# Shaping a minibinder against a DUF488 domain-containing protein

The starting design is a 78-residue minibinder set against a DUF488 domain-containing protein from Anaerolineae.

Target sequence: MTDTKQHLCRVGTARIDYRGHAGQRVLNTTIKSGTGLGAVFAPTWKLVMASKQGKLSWQAYIEEYTALMRQRYADNPAAFLEALNSDELIVCCYCRDTHATTKHCHRYILVEILEKIAVHHGNGFEYIGEIHNRR

Starting binder: QRFADLSDDEKRAAIRRADANARYGPLDPAWPPGDIPELFIARDADGRSVYYVHRPDGTIERLSARDFFALVRRAKAQ

The two are predicted to dock like this:
Amino acid sequence: MTDTKQHLCRVGTARIDYRGHAGQRVLNTTIKSGTGLGAVFAPTWKLVMASKQGKLSWQAYIEEYTALMRQRYADNPAAFLEALNSDELIVCCYCRDTHATTKHCHRYILVEILEKIAVHHGNGFEYIGEIHNRR
Amino acid sequence: QRFADLSDDEKRAAIRRADANARYGPLDPAWPPGDIPELFIARDADGRSVYYVHRPDGTIERLSARDFFALVRRAKAQ
């Protein structure tokens, strides 16, 4: 009967230049510049370089990033739960969504990972889509 | 087109397609416990989650995120 039963973390994805609003927790999830909680969700340099060098298929990238997140969750589940405690959580990375169907960026994989963790913990979750700056 | 406007057959097909398009299984069997078998998460064309429950009478009902996670919490309380 606690208020945790009514909590719903609304999660959005955005490009790194997203500025955010009051009430949003905006995470930079890049290896280059992510800090604090955002860095927990960043791919490794090894993974980024292998992808840039064309040495990984997208499916292999998904598998490697997911395995990385499994290990980090096992090591520090509290960080994942802290992110899910947000009212609105916006996860950002550099990739442009210039192709409507491509979506080759770890931020979209991360949404699915967080959703599965939310289900496991009974934490409310809703993906609200890609968010853009307004002005 | 809204999900509510679909026929029952179209709703079932959408759920089966979404299930078939899931890109990841459970994160790990040794990770958090896996499925609550009556509950499903699918993706719409925009990548947003669409939540469903299979009722004991065989119907498939779309749920809001709030109602879906209420059922998740109920199942976990056992």

A binder loop lays Trp31 against target Met69, Arg70 and Tyr73, and Pro32 and Pro33 against target His120. Two binder strands surround target Glu115 with Ile41, Arg43, Ser49 and Tyr51. The binder's second helix rests Phe69 on a target patch that includes Ala118, Val119 and Phe125.

All structures and binding effects here are computed, not measured. Each design mutates the incumbent, the best design so far, and its mutations carry forward only if it takes that place.

## 1. Phe68His/Phe69Leu

In the second helix, Phe68 grazes target Val119, while Phe69 covers target Ala118, Val119 and Asn123 through Phe125. The predicted effect is strongly negative, and no reliable pose emerges. Leucine may be too small to replace the ring, though histidine could also contribute.

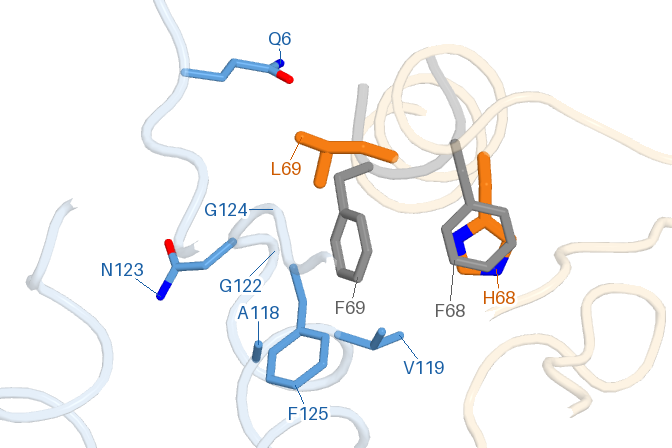
Phe69Leu and Phe68His, with old side chains in gray, new ones in orange and target residues, including Val119 and Phe125, in blue. Throughout, dashed lines are the polar contacts of just the one model drawn; the discussion ignores those that don't recur across predictions.

## 2. Ala65Lys/Phe69Met

Ala65 sits against target Glu126, one helical turn from Phe69 and its patch. By the model, this design is far less likely to bind, and its placement is uncertain. Any attraction between lysine and the glutamate is perhaps outweighed by crowding or the missing ring.

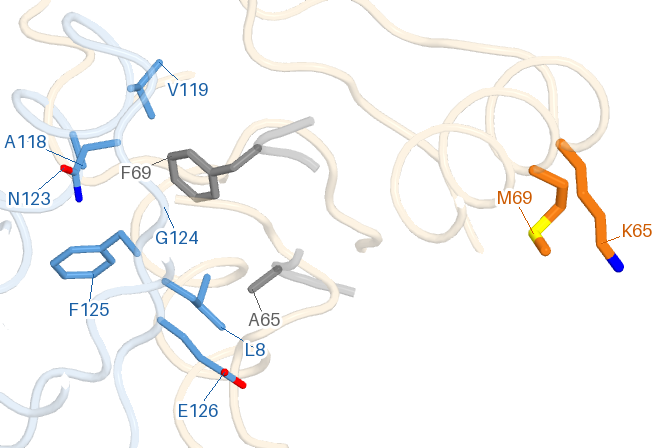
Phe69Met and Ala65Lys, overlaid on the earlier pose, near target Val119, Phe125 and Glu126.

## 3. Arg48Asn/Lys76Ala

Arg48, in the second strand, brushes target Tyr127 through Gly129. Lys76, in the second helix, touches target His120 and hydrogen-bonds to its backbone. The pair is expected to reduce affinity sharply. Two long, positive side chains disappear together, and without a dependable pose their roles cannot be separated.

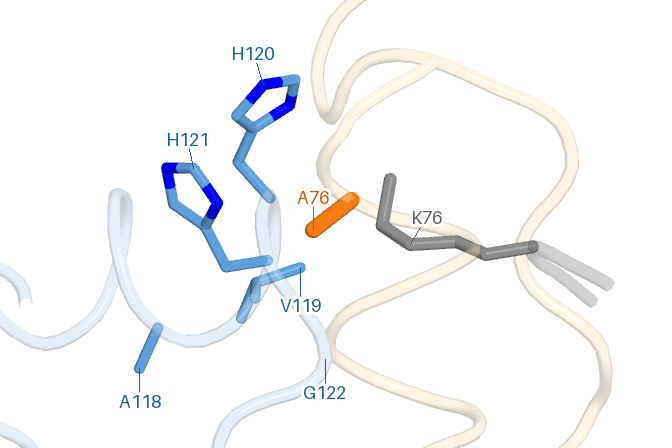
Lys76Ala, overlaid on the earlier pose, near target His120 and His121.

## 4. Tyr24Leu/Lys76Arg

Loop residue Tyr24 lies against target Glu112 and Lys116, and Lys76 bonds to the backbone of target His120. The predicted effect is about neutral, so the incumbent stays. Leu24 meets target Ile109 and Glu112, and Arg76 adds a bond to the backbone of target Val119. Hydrogen bonds lost from binder Tyr51 and Arg73 may offset that gain.

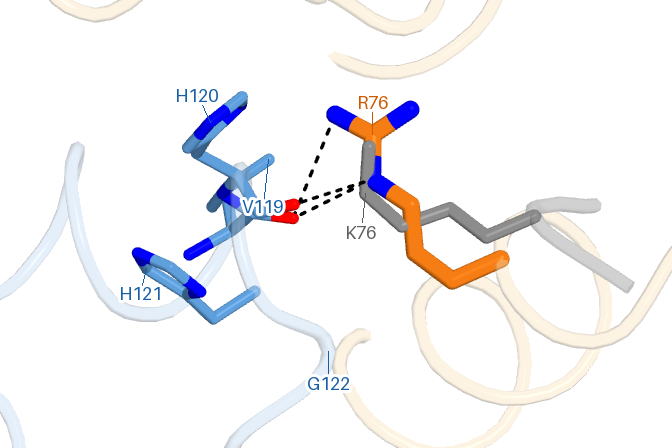
Lys76Arg beside target Val119 through Gly122.

## 5. Val72Leu/Arg73Gln

Along the second helix, Val72 contacts target Val119, and Arg73 hydrogen-bonds to the backbone of target Gly122. This design is less likely to bind, by the model. Both replacements keep those contacts, but binder Trp31 loses target Arg70 and binder Phe69 loses target Ala118, suggesting a poorer overall fit.

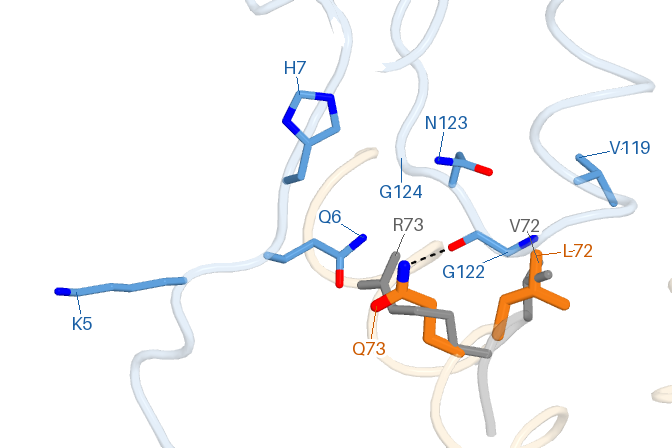
Arg73Gln and Val72Leu near target Val119 and Gly122.

## 6. Gly25Glu/Ala65Gly

Gly25, in the loop, has no consistent target contact, while Ala65 touches target Glu126. The predicted effect is strongly negative, with no trustworthy pose. Glycine may destabilize the helix, or the new glutamate may repel target Glu112.

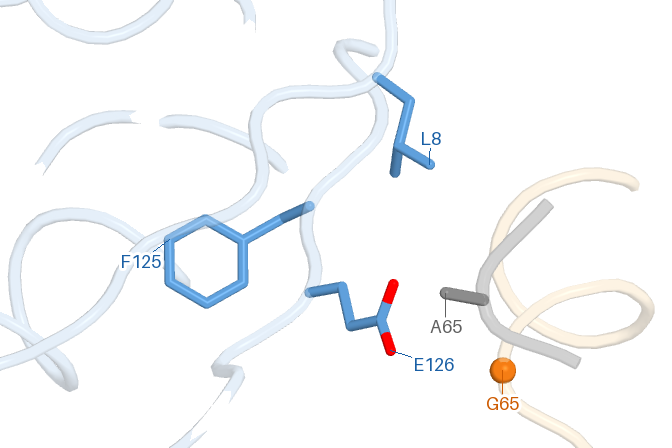
Ala65Gly near target Leu8, Phe125 and Glu126.

## 7. Arg48Glu/Arg73Lys

Arg48 skims target Tyr127 through Gly129, and Arg73 bonds to the backbone of target Gly122. The mutations are expected to reduce affinity greatly, and the complex is poorly defined. Both designs that replace Arg48 fare badly, hinting that it matters despite its light contact, although neither isolates it.

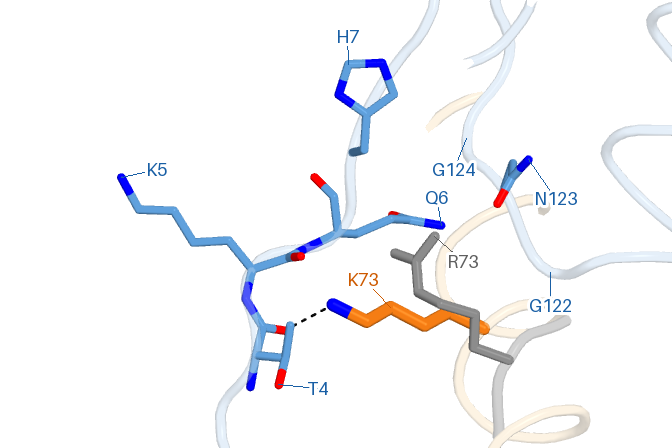
Arg73Lys near target Lys5, His7 and Gly122.

## 8. Phe68Leu/Lys76Phe

Phe68 only just reaches target Val119, while Lys76 engages target His120. By the model, binding is much less likely, and no convincing pose forms. Phenylalanine cannot supply lysine's side-chain hydrogen bond, and Phe68 may support the binder's own fold.

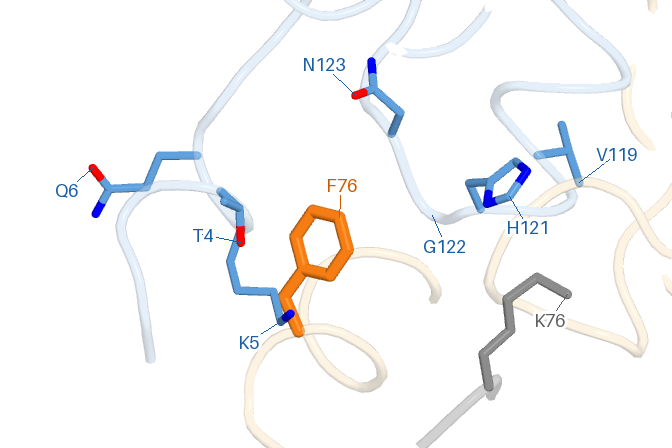
Lys76Phe, overlaid on the earlier pose, near target His121 and Gly122.

## 9. Ala14Leu/Gly25Val

Neither Ala14, in the first helix, nor loop residue Gly25 steadily touches the target. The predicted effect is positive, and this design becomes the incumbent. Val25 merely grazes target Glu112 and Leu14 gains no partner, so contacts explain little. Better internal packing or a stiffer loop is possible.

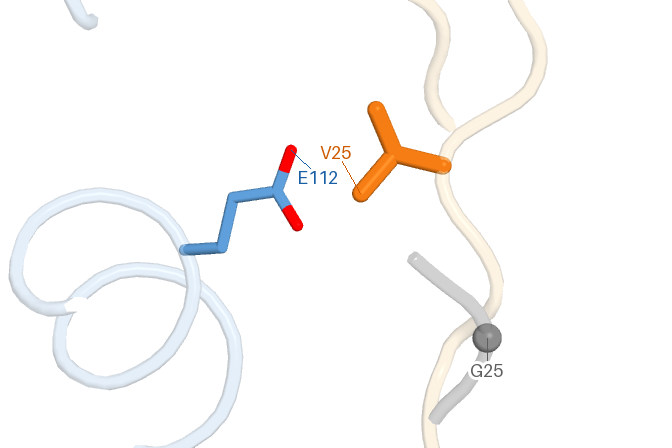
Gly25Val near target Glu112, with the old binder overlaid on the new pose.

## 10. Ile41Thr/Ser49Asn

From neighboring strands, Ile41 presses against target Glu115 and Ser49 hydrogen-bonds to it. The pair is expected to reduce affinity severely, leaving no reliable pose. Threonine offers less nonpolar surface and asparagine reaches farther than serine, so either could spoil the fit around the glutamate.

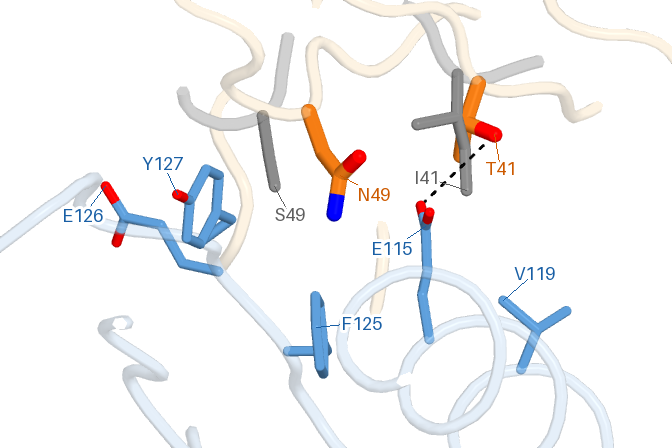
Ser49Asn and Ile41Thr around target Glu115.

## 11. Gly34Pro/Val53Gln

Gly34, in the loop, and Val53, in the second strand, both lack stable target contacts. This design is more likely to bind, by the model, and becomes the incumbent. Pro34 now rests on target Val119, while Gln53 finds no steady partner. Proline plausibly adds nonpolar contact and restrains the loop, though its contribution is not isolated.

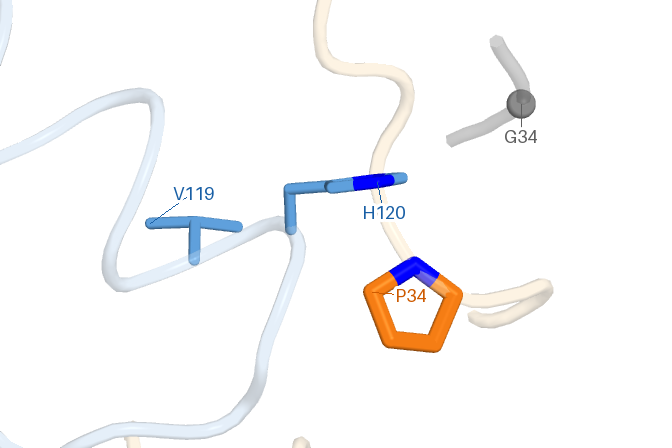
Gly34Pro near target Val119 and His120, with the old binder overlaid on the new pose.

## 12. Ile41Arg/Ala65Met

Ile41 contacts target Glu115, and Ala65 now nestles against target Leu8 and Glu126. The predicted effect is strongly negative, and the binder cannot be placed with confidence. Arginine could pair with glutamate in principle, but either site may lack room for a longer side chain.

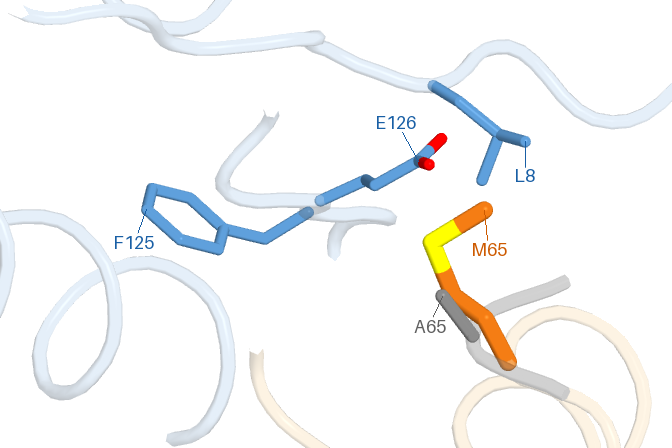
Ala65Met beside target Leu8, Phe125 and Glu126.

## 13. Arg43Leu/Phe68Tyr

Arg43, in the first strand, forms a salt bridge with target Glu115, and Phe68 brushes target Val119. The model makes this design far less likely to bind. Leu43 only skims target Glu112, while Tyr68 keeps the same faint contact. Losing the positive charge beside two target glutamates is the likelier cause.

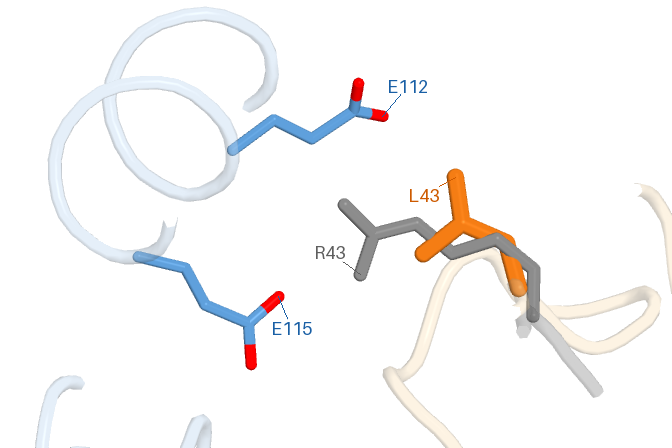
Arg43Leu facing target Glu112 and Glu115.

## 14. Leu27Phe/Trp31Met

In the loop, Leu27 has no regular target partner, whereas Trp31 now spans target Arg70, Tyr73, Ile113, Lys116, Ile117 and His120. The mutations are expected to reduce affinity. Phe27 gains no steady contact, and Met31 retains only target Tyr73, Ile117 and His120. Methionine probably cannot cover the surface that a broad indole ring does.

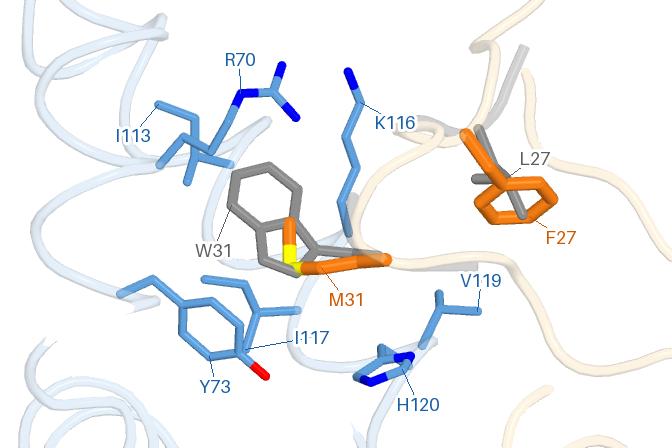
Trp31Met and Leu27Phe, with target Arg70, Tyr73, Ile117 and His120.

## 15. Pro26Val/Lys76Arg

Loop residue Pro26 lightly touches target Lys116, and Lys76 now leans on target His121. The predicted effect is negative. Arg76 bonds to the backbone of target Val119 and His120, but Val26 loses contact, binder Asp28 loses its salt bridge to target Arg70, and binder Pro32 its hydrogen bond to target His120. The loop may depend on Pro26 for its shape.

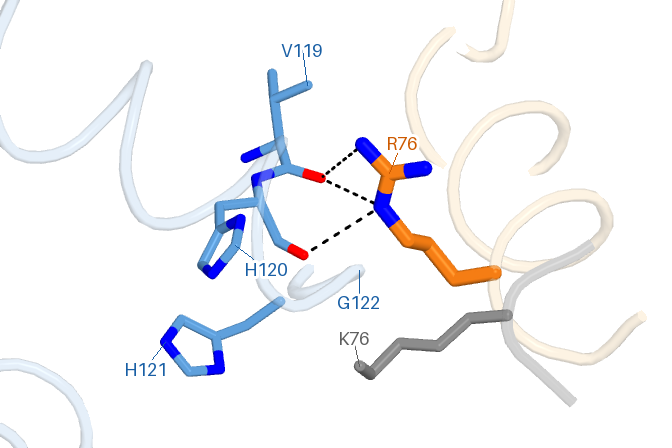
Lys76Arg alongside target Val119, His120 and His121.

## 16. Arg12Asp/Lys76Ala

Arg12, in the first helix, makes no lasting target contact, while Lys76 rests on target His121. The pair is expected to enhance affinity, giving a new incumbent. Ala76 only grazes target His121 and Gly122, yet binder Asp28, Asp46 and Val72 gain contacts with target Arg70, Lys103 and Val119, respectively. The binder may seat better overall. Lys76 appears dispensable here, so the outcome of design 3 may reflect Arg48Asn or the different background.

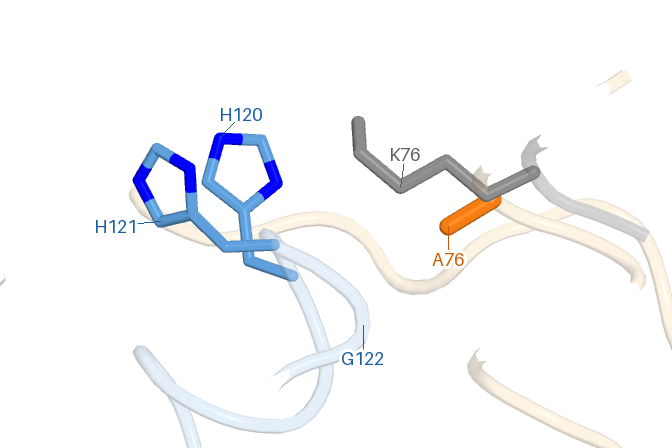
Lys76Ala beside target His120, His121 and Gly122.

## 17. Pro32Asn/Arg66Tyr

Pro32 lies against target His120 and hydrogen-bonds to it through the loop backbone. Arg66, in the second helix, skims target Gln6 and Leu8. Binding is far less likely, by the model. Tyr66 keeps those light contacts, but Asn32 disengages and binder Pro26 loses its bond to target Lys116, suggesting a disturbed loop.

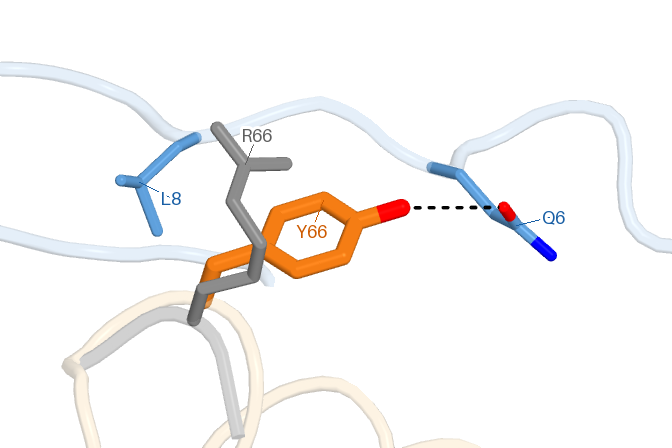
Arg66Tyr near target Gln6 and Leu8.

## 18. Trp31Gln/Phe69Val

Trp31 covers the target helices around Tyr73 and Ile117, and Phe69 the patch around target Val119 and Phe125. The predicted effect is strongly negative, with no credible pose. Removing both rings probably strips away much of the nonpolar interface.

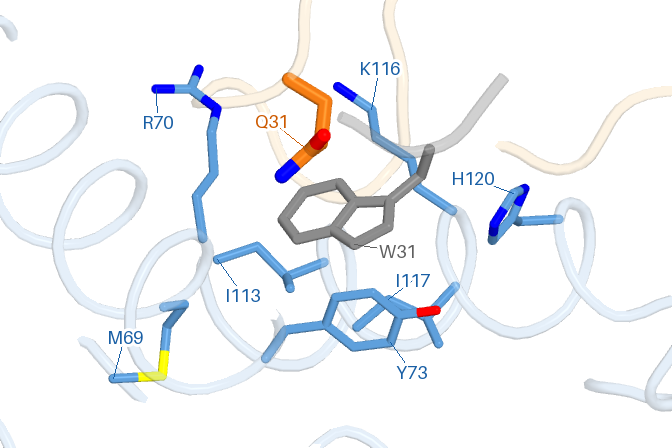
Trp31Gln, overlaid on the earlier pose, near target Tyr73, Ile117 and His120.

## 19. Val25Ile/Pro33Val

In the loop, Val25 now brushes target Lys116, and Pro33 target Val119. These mutations are expected to reduce affinity substantially. Val33 settles against target Val119, but Ile25 has no steady contact and the pose shifts. Binder Pro26, Pro34 and Arg48 lose interactions with target Lys116, Val119 and Tyr127, respectively, so a local gain seems to cost the wider fit.

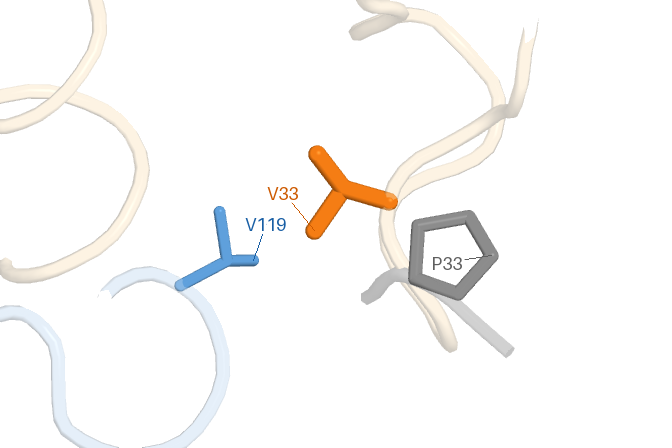
Pro33Val near target Val119, with the old binder overlaid on the new pose.

## What this target wants

Design 16 is the best overall, carrying Arg12Asp/Ala14Leu/Gly25Val/Gly34Pro/Val53Gln/Lys76Ala. By the model, it is far more likely to bind than the starting design, and its interface is confidently predicted.

Final binder: QRFADLSDDEKDALIRRADANARYVPLDPAWPPPDIPELFIARDADGRSVYYQHRPDGTIERLSARDFFALVRRAAAQ

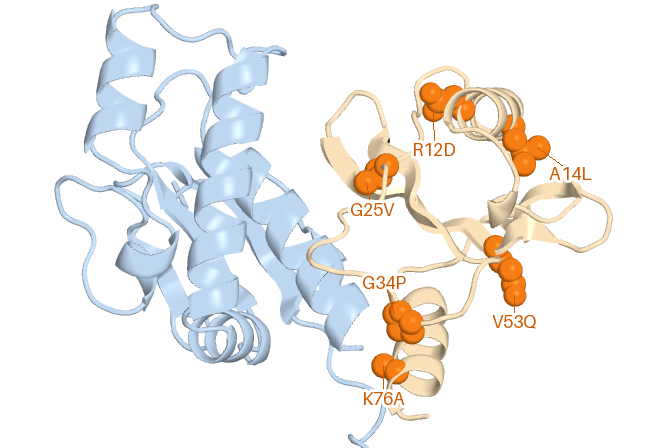
The final complex, with the target pale blue, the binder pale orange and side chains that differ from the start as orange spheres.

The predictions favor large aromatic anchors: Trp31 against the target helices, and Phe69 on target Ala118, Val119, Gly124 and Phe125. They also favor a positive Arg43 pairing with target Glu112 and Glu115, supported by nonpolar Ile41 and the hydroxyls of Ser49 and Tyr51 on the binder.

Around these anchors, the preferred binder keeps a small alanine at position 65, arginine at 48 and prolines at 26, 32, 33 and 34, and needs no long side chain at 76. Because mutations come in pairs, these individual preferences remain inferences. The predictions argue against shrinking the aromatic anchors, disturbing the residues around target Glu115 or replacing the loop prolines. Every predicted gain comes from changes at the edge of the interface or away from it.